The target is a methyltransferase from Pseudomonadota, and the binder is a 94-residue minibinder.

Target sequence: MRGDSVEYKLLEQWVKGLRPQDFYLTVEVGVREGYGTLIITDALKDKNYFHVGIDPYGDLLYKHLDKQIDRENGTIAYWTDFEGRPLVNEDGTPKVPTYPNSMKQTFLSQFKNHENFILYQLEDTEYFNLFGGGLPIYQNGQKKLVNVYDFVHFDGPHTTEKVLEEVMFFAPRSRVGTRFVFDDQKVYEMSKIAYILEHFGFKTKEMGDDKCMLEKTE

Starting binder sequence: GKYRIGEIFFSEENASIMVFIRKGKYIAIILYSNGDYVKIVKDSLEDAINELKEEVKRTQPDIEVTLDPDTNIVTIKTDKETQTAVFDEKEIND

Modelled complex:
Amino acid sequence: MRGDSVEYKLLEQWVKGLRPQDFYLTVEVGVREGYGTLIITDALKDKNYFHVGIDPYGDLLYKHLDKQIDRENGTIAYWTDFEGRPLVNEDGTPKVPTYPNSMKQTFLSQFKNHENFILYQLEDTEYFNLFGGGLPIYQNGQKKLVNVYDFVHFDGPHTTEKVLEEVMFFAPRSRVGTRFVFDDQKVYEMSKIAYILEHFGFKTKEMGDDKCMLEKTE
Amino acid sequence: GKYRIGEIFFSEENASIMVFIRKGKYIAIILYSNGDYVKIVKDSLEDAINELKEEVKRTQPDIEVTLDPDTNIVTIKTDKETQTAVFDEKEIND
Repeated sequence: MRGDSVEYKLLEQWVKGLRPQDFYLTVEVGVREGYGTLIITDALKDKNYFHVGIDPYGDLLYKHLDKQIDRENGTIAYWTDFEGRPLVNEDGTPKVPTYPNSMKQTFLSQFKNHENFILYQLEDTEYFNLFGGGLPIYQNGQKKLVNVYDFVHFDGPHTTEKVLEEVMFFAPRSRVGTRFVFDDQKVYEMSKIAYILEHFGFKTKEMGDDKCMLEKTE
Repeated sequence: GKYRIGEIFFSEENASIMVFIRKGKYIAIILYSNGDYVKIVKDSLEDAINELKEEVKRTQPDIEVTLDPDTNIVTIKTDKETQTAVFDEKEIND
């Protein structure tokens, strides 16, 4: 069973399963083509919410997996399996992870009429440095400074180090009922992530093939 | 710079170091690349950072951990990277 269309159904279910609240702040680390964005915003269309996307695009080369090798050190930055062996195209060339600005433009065109959404074209750490004190949101004639996230979809780099860094930003900025969803949870050390999240009161609630959901219960 | 409020995360290839506040306690965790970890739980920032310093000095001597007790600013650094955070006693999600 692949974690594609079925796993996006889990994402939808988990958003719809959020506790009733007056306002929802949701975020994705990693947007790409915006499939997760569409699912999350559609599930909240009748709710008071604001959604944040974080993705640098720009053909930025970065380490996607714990054992990936980069070109800057005499190796090629490309997709690898967990053992560090290159994934290859049909022609035998390594698969290179690229997310161009044209992909961003396609995504933004699809969302041109969405009022409760913003894309930050930033690396996640740049977002964290800018908004650690709260995210200013302007809605319904009011400015709100919101520092509590209700739903986070971790769909960025799949290294244990980067996922830990992302968790260390969002976990303190959560409340009872907050849900964290991790994509490709089998390709990094999810047990370390879950161990840290236990200290913030999160429990693993559901495990799919490729995605899992943890919820803050205390 | 790299400036956080109420939490700090520092990582290099051998260890990840985290400090945060939960339920009135200061928690410091070192996760080593081999899967081992150290957990420190204290009632004060100073006690947590002092114990973190001693553990880091023993196991990761290239990492420097400091606390400015007048400002509650924690710094974790090497020659190549610095992470800094201020720890306010006010809860982040208040």

Every structure and binding effect described here was computed, not measured, and would need experiments to confirm it.

The first step took the starting design as the current lead and tested Lys39Glu, in the binder's strand 5. Grafting Lys39Glu onto the lead was predicted to improve its grip on the target by a large margin. Lys39 had packed against the target's His199 and hydrogen-bonded to it. Glu39 kept both contacts and added a hydrogen bond to the target's Tyr195. The extra polar partner probably helped, since a carboxylate can accept more than one hydrogen bond. Elsewhere, the binder's Phe9 also came to rest on the target's Glu161. Lys39Glu was carried forward.

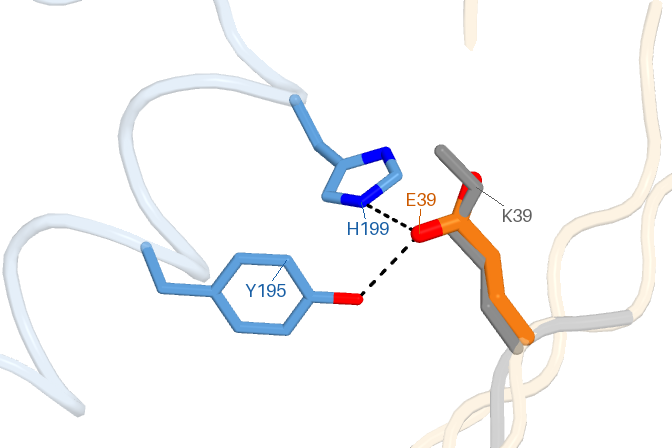
Close-up of Lys39Glu, with the old side chain in gray, the new one in orange, and the target's Tyr195 and His199 in blue. Here and below, any dashes link polar atoms that lie close in one sampled model; the text follows the consensus of the predictions, so the two can differ.

The next step tested Glu7Leu, in a binder loop. Status of Glu7Leu: predicted affinity much diminished versus the current lead. Glu7 had formed a salt bridge with the target's Arg173 and packed on Met168 and Pro172. Leu7 kept only the contact with Met168. Leucine has no charge to offer an arginine, which probably accounts for part of the loss. The modelled binder also shifted on the target: Arg4 lost its contacts with Phe128 and Glu165, and the backbone of Ile5 lost its hydrogen bond to Arg173. A new hydrogen bond from Ser11 to Glu161 did not make up for this. The lead stayed as it was.

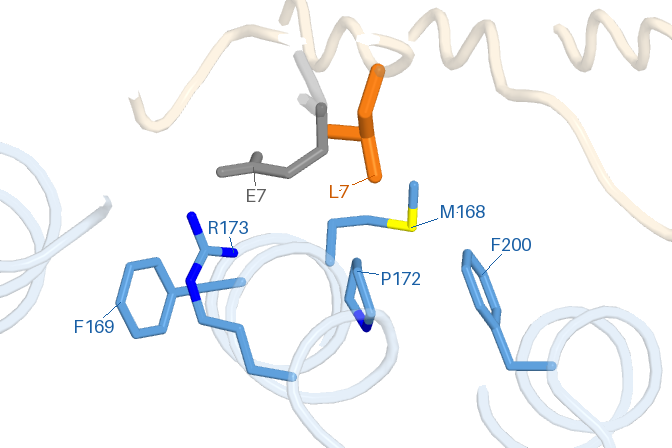
Close-up of Glu7Leu, with the target's Met168, Phe169, Pro172, Arg173 and Phe200.

Attention then moved to strand 1, with Arg4His. Carrying Arg4His, the binder was predicted to be impaired in binding relative to the current lead. Arg4 had packed on the target's Phe128 and formed a salt bridge with Glu165. The shorter His4 made only marginal contact with Asn129, and the backbone hydrogen bond from Ile5 to Arg173 disappeared as well. The likeliest reason is the lost charge pairing with Glu165. The mutation was dropped.

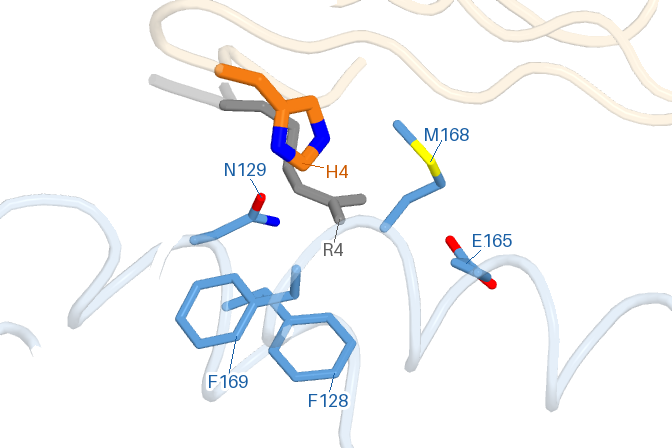
Close-up of Arg4His, with the target's Phe128, Asn129, Glu165, Met168 and Phe169.

Lys23Glu reversed a charge in a binder loop. Against the target, the Lys23Glu variant was predicted to perform about on par with the current lead. In the lead's model, Lys23 only grazed the target's Glu218, and Glu23 did the same. Two negative charges side by side would normally be unfavorable, but so loose a contact probably carried little weight in either form. The lead was kept.

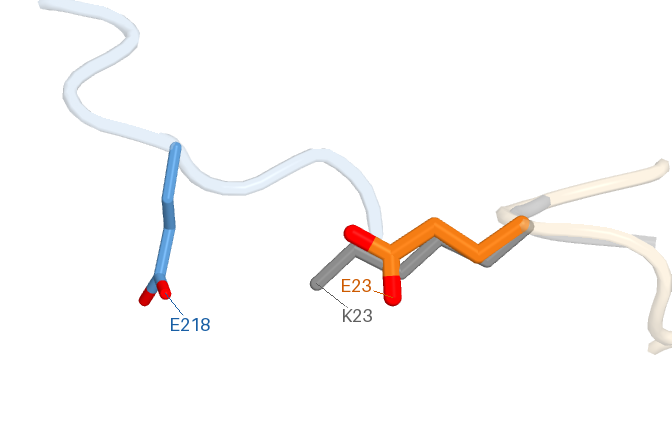
Close-up of Lys23Glu, with the target's Glu218.

The following step tested Ile27His, in strand 4. Per the model, Ile27His probably lowered affinity for the target. Position 27 itself hardly explains this, because both Ile27 and His27 made only slight contact with the target's His199. The visible losses were in neighboring residues of the same strand: Ile29 no longer packed on Tyr195, and Leu31 no longer packed on Leu164 or Tyr195. A polar side chain in place of a greasy one may have disturbed the strand, though the contacts cannot prove it. The lead was unchanged.

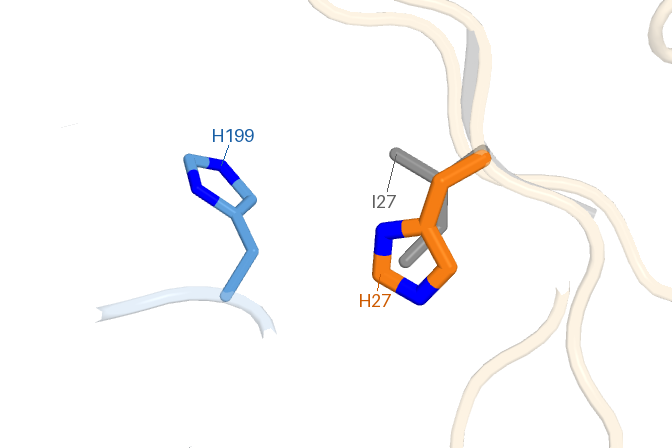
Close-up of Ile27His, with the target's His199.

Position 4 came up again with Arg4Tyr. Grafting Arg4Tyr onto the current lead was predicted to loosen its grip on the target severely. Arg4's packing on Phe128 and its salt bridge with Glu165 gave way to packing on the target's Pro172, and the whole binder shifted. Phe9 gained contacts with Phe128 and Phe169, and Ser16 gained a hydrogen bond to Glu165. Against that, Glu7 lost its packing on Met168 and Pro172, and Ile5 its backbone hydrogen bond to Arg173. Tyrosine is large and aromatic but uncharged, so it probably could not replace the pairing with Glu165. The mutation was not kept.

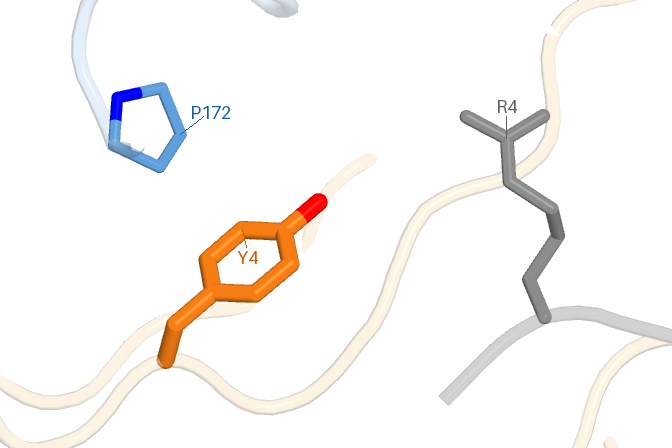
Close-up of Arg4Tyr, with the old binder laid onto the new pose and the target's Pro172.

Arg4Glu reversed the charge at the same site. Status of Arg4Glu: predicted affinity diminished versus the current lead. Glu4 held no steady contact with the target, whereas Arg4 had engaged both Phe128 and Glu165. A negative side chain would be expected to avoid the negative Glu165. Ile5 again lost its backbone hydrogen bond to Arg173, and Glu7 its packing on Met168. Arg4 remained in the lead.

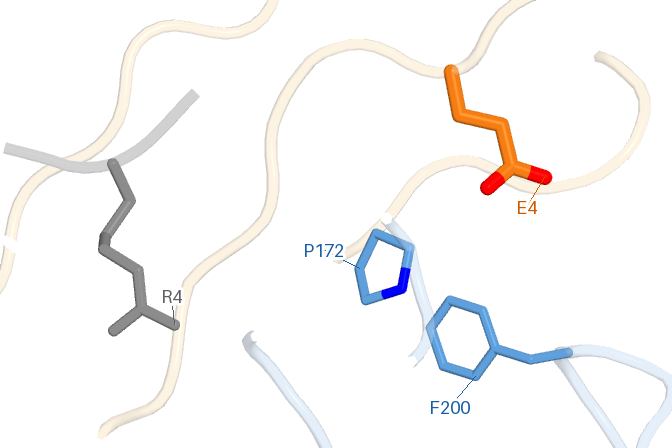
Close-up of Arg4Glu, with the old binder laid onto the new pose and the target's Pro172 and Phe200.

Phe20Tyr, in the middle of strand 3, added a single hydroxyl group. Carrying Phe20Tyr, the binder was predicted to be badly impaired in binding relative to the current lead. Phe20 had packed on the target's Met168, His199 and Phe200. With Tyr20 the model could not settle on a reliable placement, so there were no new contacts to read. A polar group may sit poorly in this largely greasy spot, but that remains a guess. The lead stood.

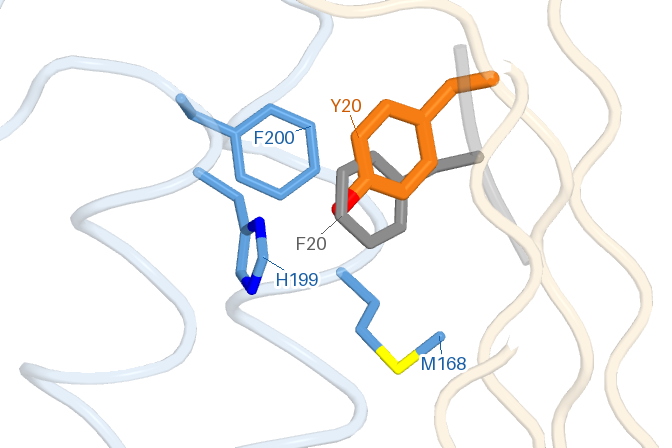
Close-up of Phe20Tyr, with the target's Met168, His199 and Phe200.

Phe20Lys made a more drastic change at the same position. Against the target, the Phe20Lys variant was predicted to perform far worse than the current lead. Once more the model gave no trustworthy placement, and the packing of Phe20 on Met168, His199 and Phe200 had no dependable replacement. Lysine is charged and lacks an aromatic ring, so it is probably a poor substitute here. Phe20 was retained.

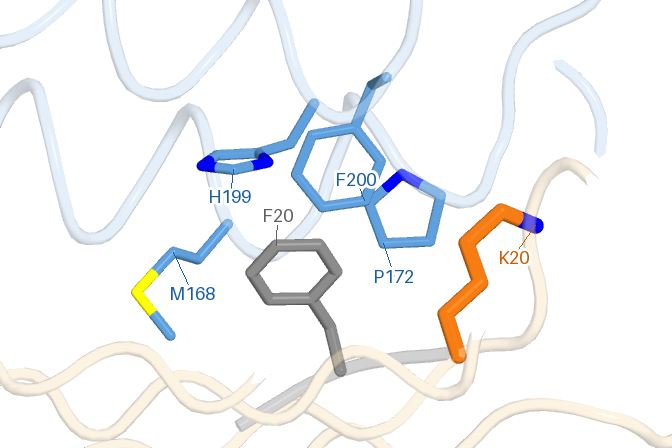
Close-up of Phe20Lys, with the target's Met168, Pro172, His199 and Phe200.

Ser16Phe placed a large aromatic side chain at another position in strand 3. Per the model, Ser16Phe probably boosted affinity for the target. Ser16 had only brushed the target's Leu164, while Phe16 packed on both Leu164 and Glu161. The added greasy surface is the likely benefit. Ser11 also gained a hydrogen bond to Glu161, although Leu31 lost its contact with Leu164. Ser16Phe joined Lys39Glu in the current lead.

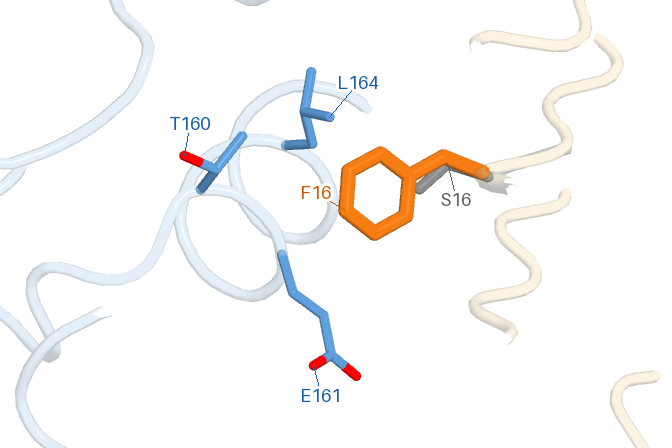
Close-up of Ser16Phe, with the target's Thr160, Glu161 and Leu164.

Phe16Ile then tested a smaller hydrophobic residue at that site. Grafting Phe16Ile onto the current lead was predicted to leave its grip on the target about unchanged. Ile16 still packed on Glu161 but gave up the contact with Leu164, and Leu31 lost its packing on the target's Lys192. The similar outcome suggests that greasy character matters more here than an aromatic ring. Phe16 stayed in the lead.

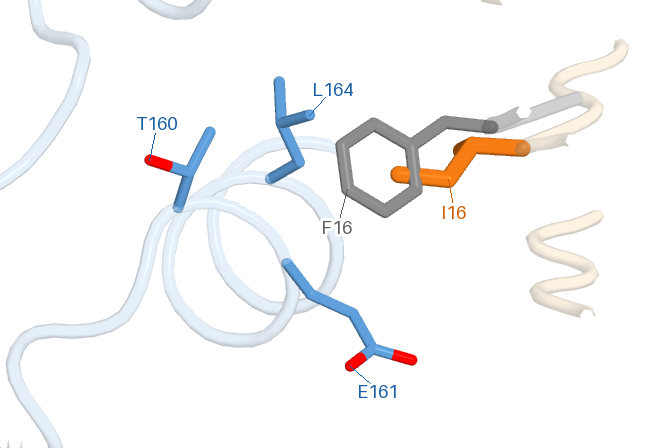
Close-up of Phe16Ile, with the target's Thr160, Glu161 and Leu164.

Arg4Asn returned to strand 1. Status of Arg4Asn: predicted affinity greatly diminished versus the current lead. In this lead, Arg4 packed on Phe128, hydrogen-bonded to Asn129 and formed a salt bridge with Glu165. Asn4 had no steady contact with the target. Asparagine is polar but short and uncharged, so it probably could not stand in for arginine. Ile5 lost its packing on Gly132 and its backbone hydrogen bond to Arg173, and Glu7 lost its contact with Met168. Arg22 gained packing on His199, without rescuing the design. The mutation was discarded.

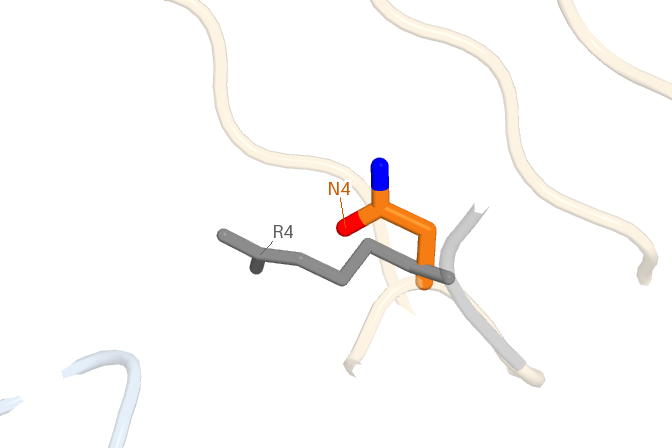
Close-up of Arg4Asn, with the old binder laid onto the new pose and no target residue near enough to be drawn.

Tyr32Trp enlarged an aromatic residue in strand 4. Carrying Tyr32Trp, the binder was predicted to be severely impaired in binding relative to the current lead. Tyr32 had made only slight contact with the target's Lys192, and the variant had no reliable modelled placement. The contacts therefore do not explain the size of the drop. The lead was unchanged.

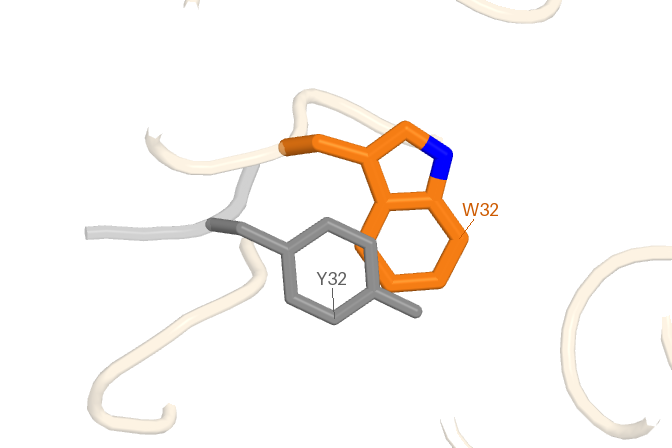
Close-up of Tyr32Trp, with no target residue near enough to be drawn.

Ser33Tyr changed the neighboring loop residue. Against the target, the Ser33Tyr variant was predicted to perform far worse than the current lead. Ser33 had also touched Lys192 only lightly, and again the model found no placement it could support. Tyrosine is much bulkier than serine, but the contacts do not show whether size was the problem. Ser33 was kept.

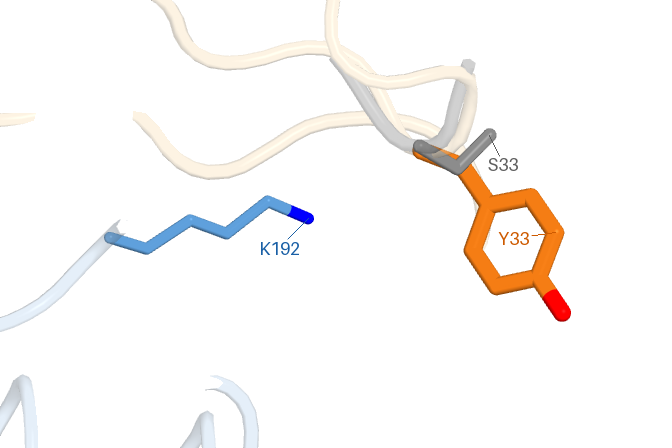
Close-up of Ser33Tyr, with the variant laid onto the earlier design's pose and the target's Lys192.

Met18Phe, in strand 3, exchanged one hydrophobic side chain for another. Per the model, Met18Phe probably boosted affinity for the target. Met18 had packed on the target's Met168 and Ile196; Phe18 kept both contacts and added Leu164. Broader greasy contact is the likely reason. Other contacts appeared too: a salt bridge from Lys2 to Glu165, a backbone hydrogen bond from Tyr3 to Asn129, and a hydrogen bond from Asn93 to the backbone of Ser174. Met18Phe entered the lead.

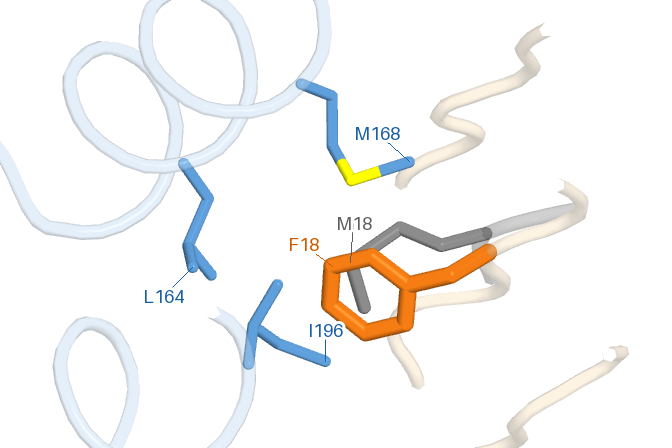
Close-up of Met18Phe, with the target's Leu164, Met168 and Ile196.

That variant was the overall best, predicted to bind far better than the starting design. It carries Lys39Glu, Ser16Phe and Met18Phe.

Final binder sequence: GKYRIGEIFFSEENAFIFVFIRKGKYIAIILYSNGDYVEIVKDSLEDAINELKEEVKRTQPDIEVTLDPDTNIVTIKTDKETQTAVFDEKEIND

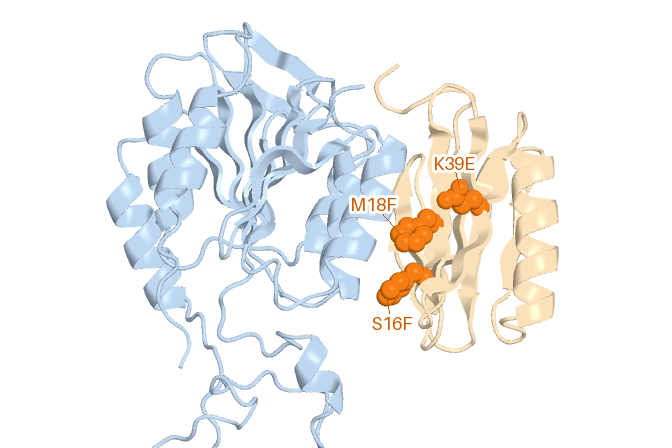
The whole final complex, with the target in pale blue, the binder in pale orange, and the side chains that differ from the start shown as orange spheres.

The predictions favor a binder that lays a greasy strand 3 across the target's helices and frames it with well-matched charges. Position 20 called for phenylalanine, against Met168, His199 and Phe200; tyrosine and lysine both fared far worse. Position 18 favored phenylalanine over methionine, and position 16 favored phenylalanine over serine, with isoleucine about as good as phenylalanine. At position 4, arginine suited Phe128 and Glu165, and histidine, tyrosine, glutamate and asparagine all fell short. Position 7 favored glutamate, facing Arg173, over leucine. Position 39 favored glutamate over lysine, beside Tyr195 and His199. Arg22, which hydrogen-bonds to the backbone of His199, Phe200 and Glu218, also looks useful, though it was never varied. Position 23 tolerated either charge. What to avoid, on these predictions, is polar or charged replacements at position 20, loss of the arginine at position 4, and histidine at position 27. Tryptophan at position 32 and tyrosine at position 33 are also best avoided, for reasons the contacts leave open.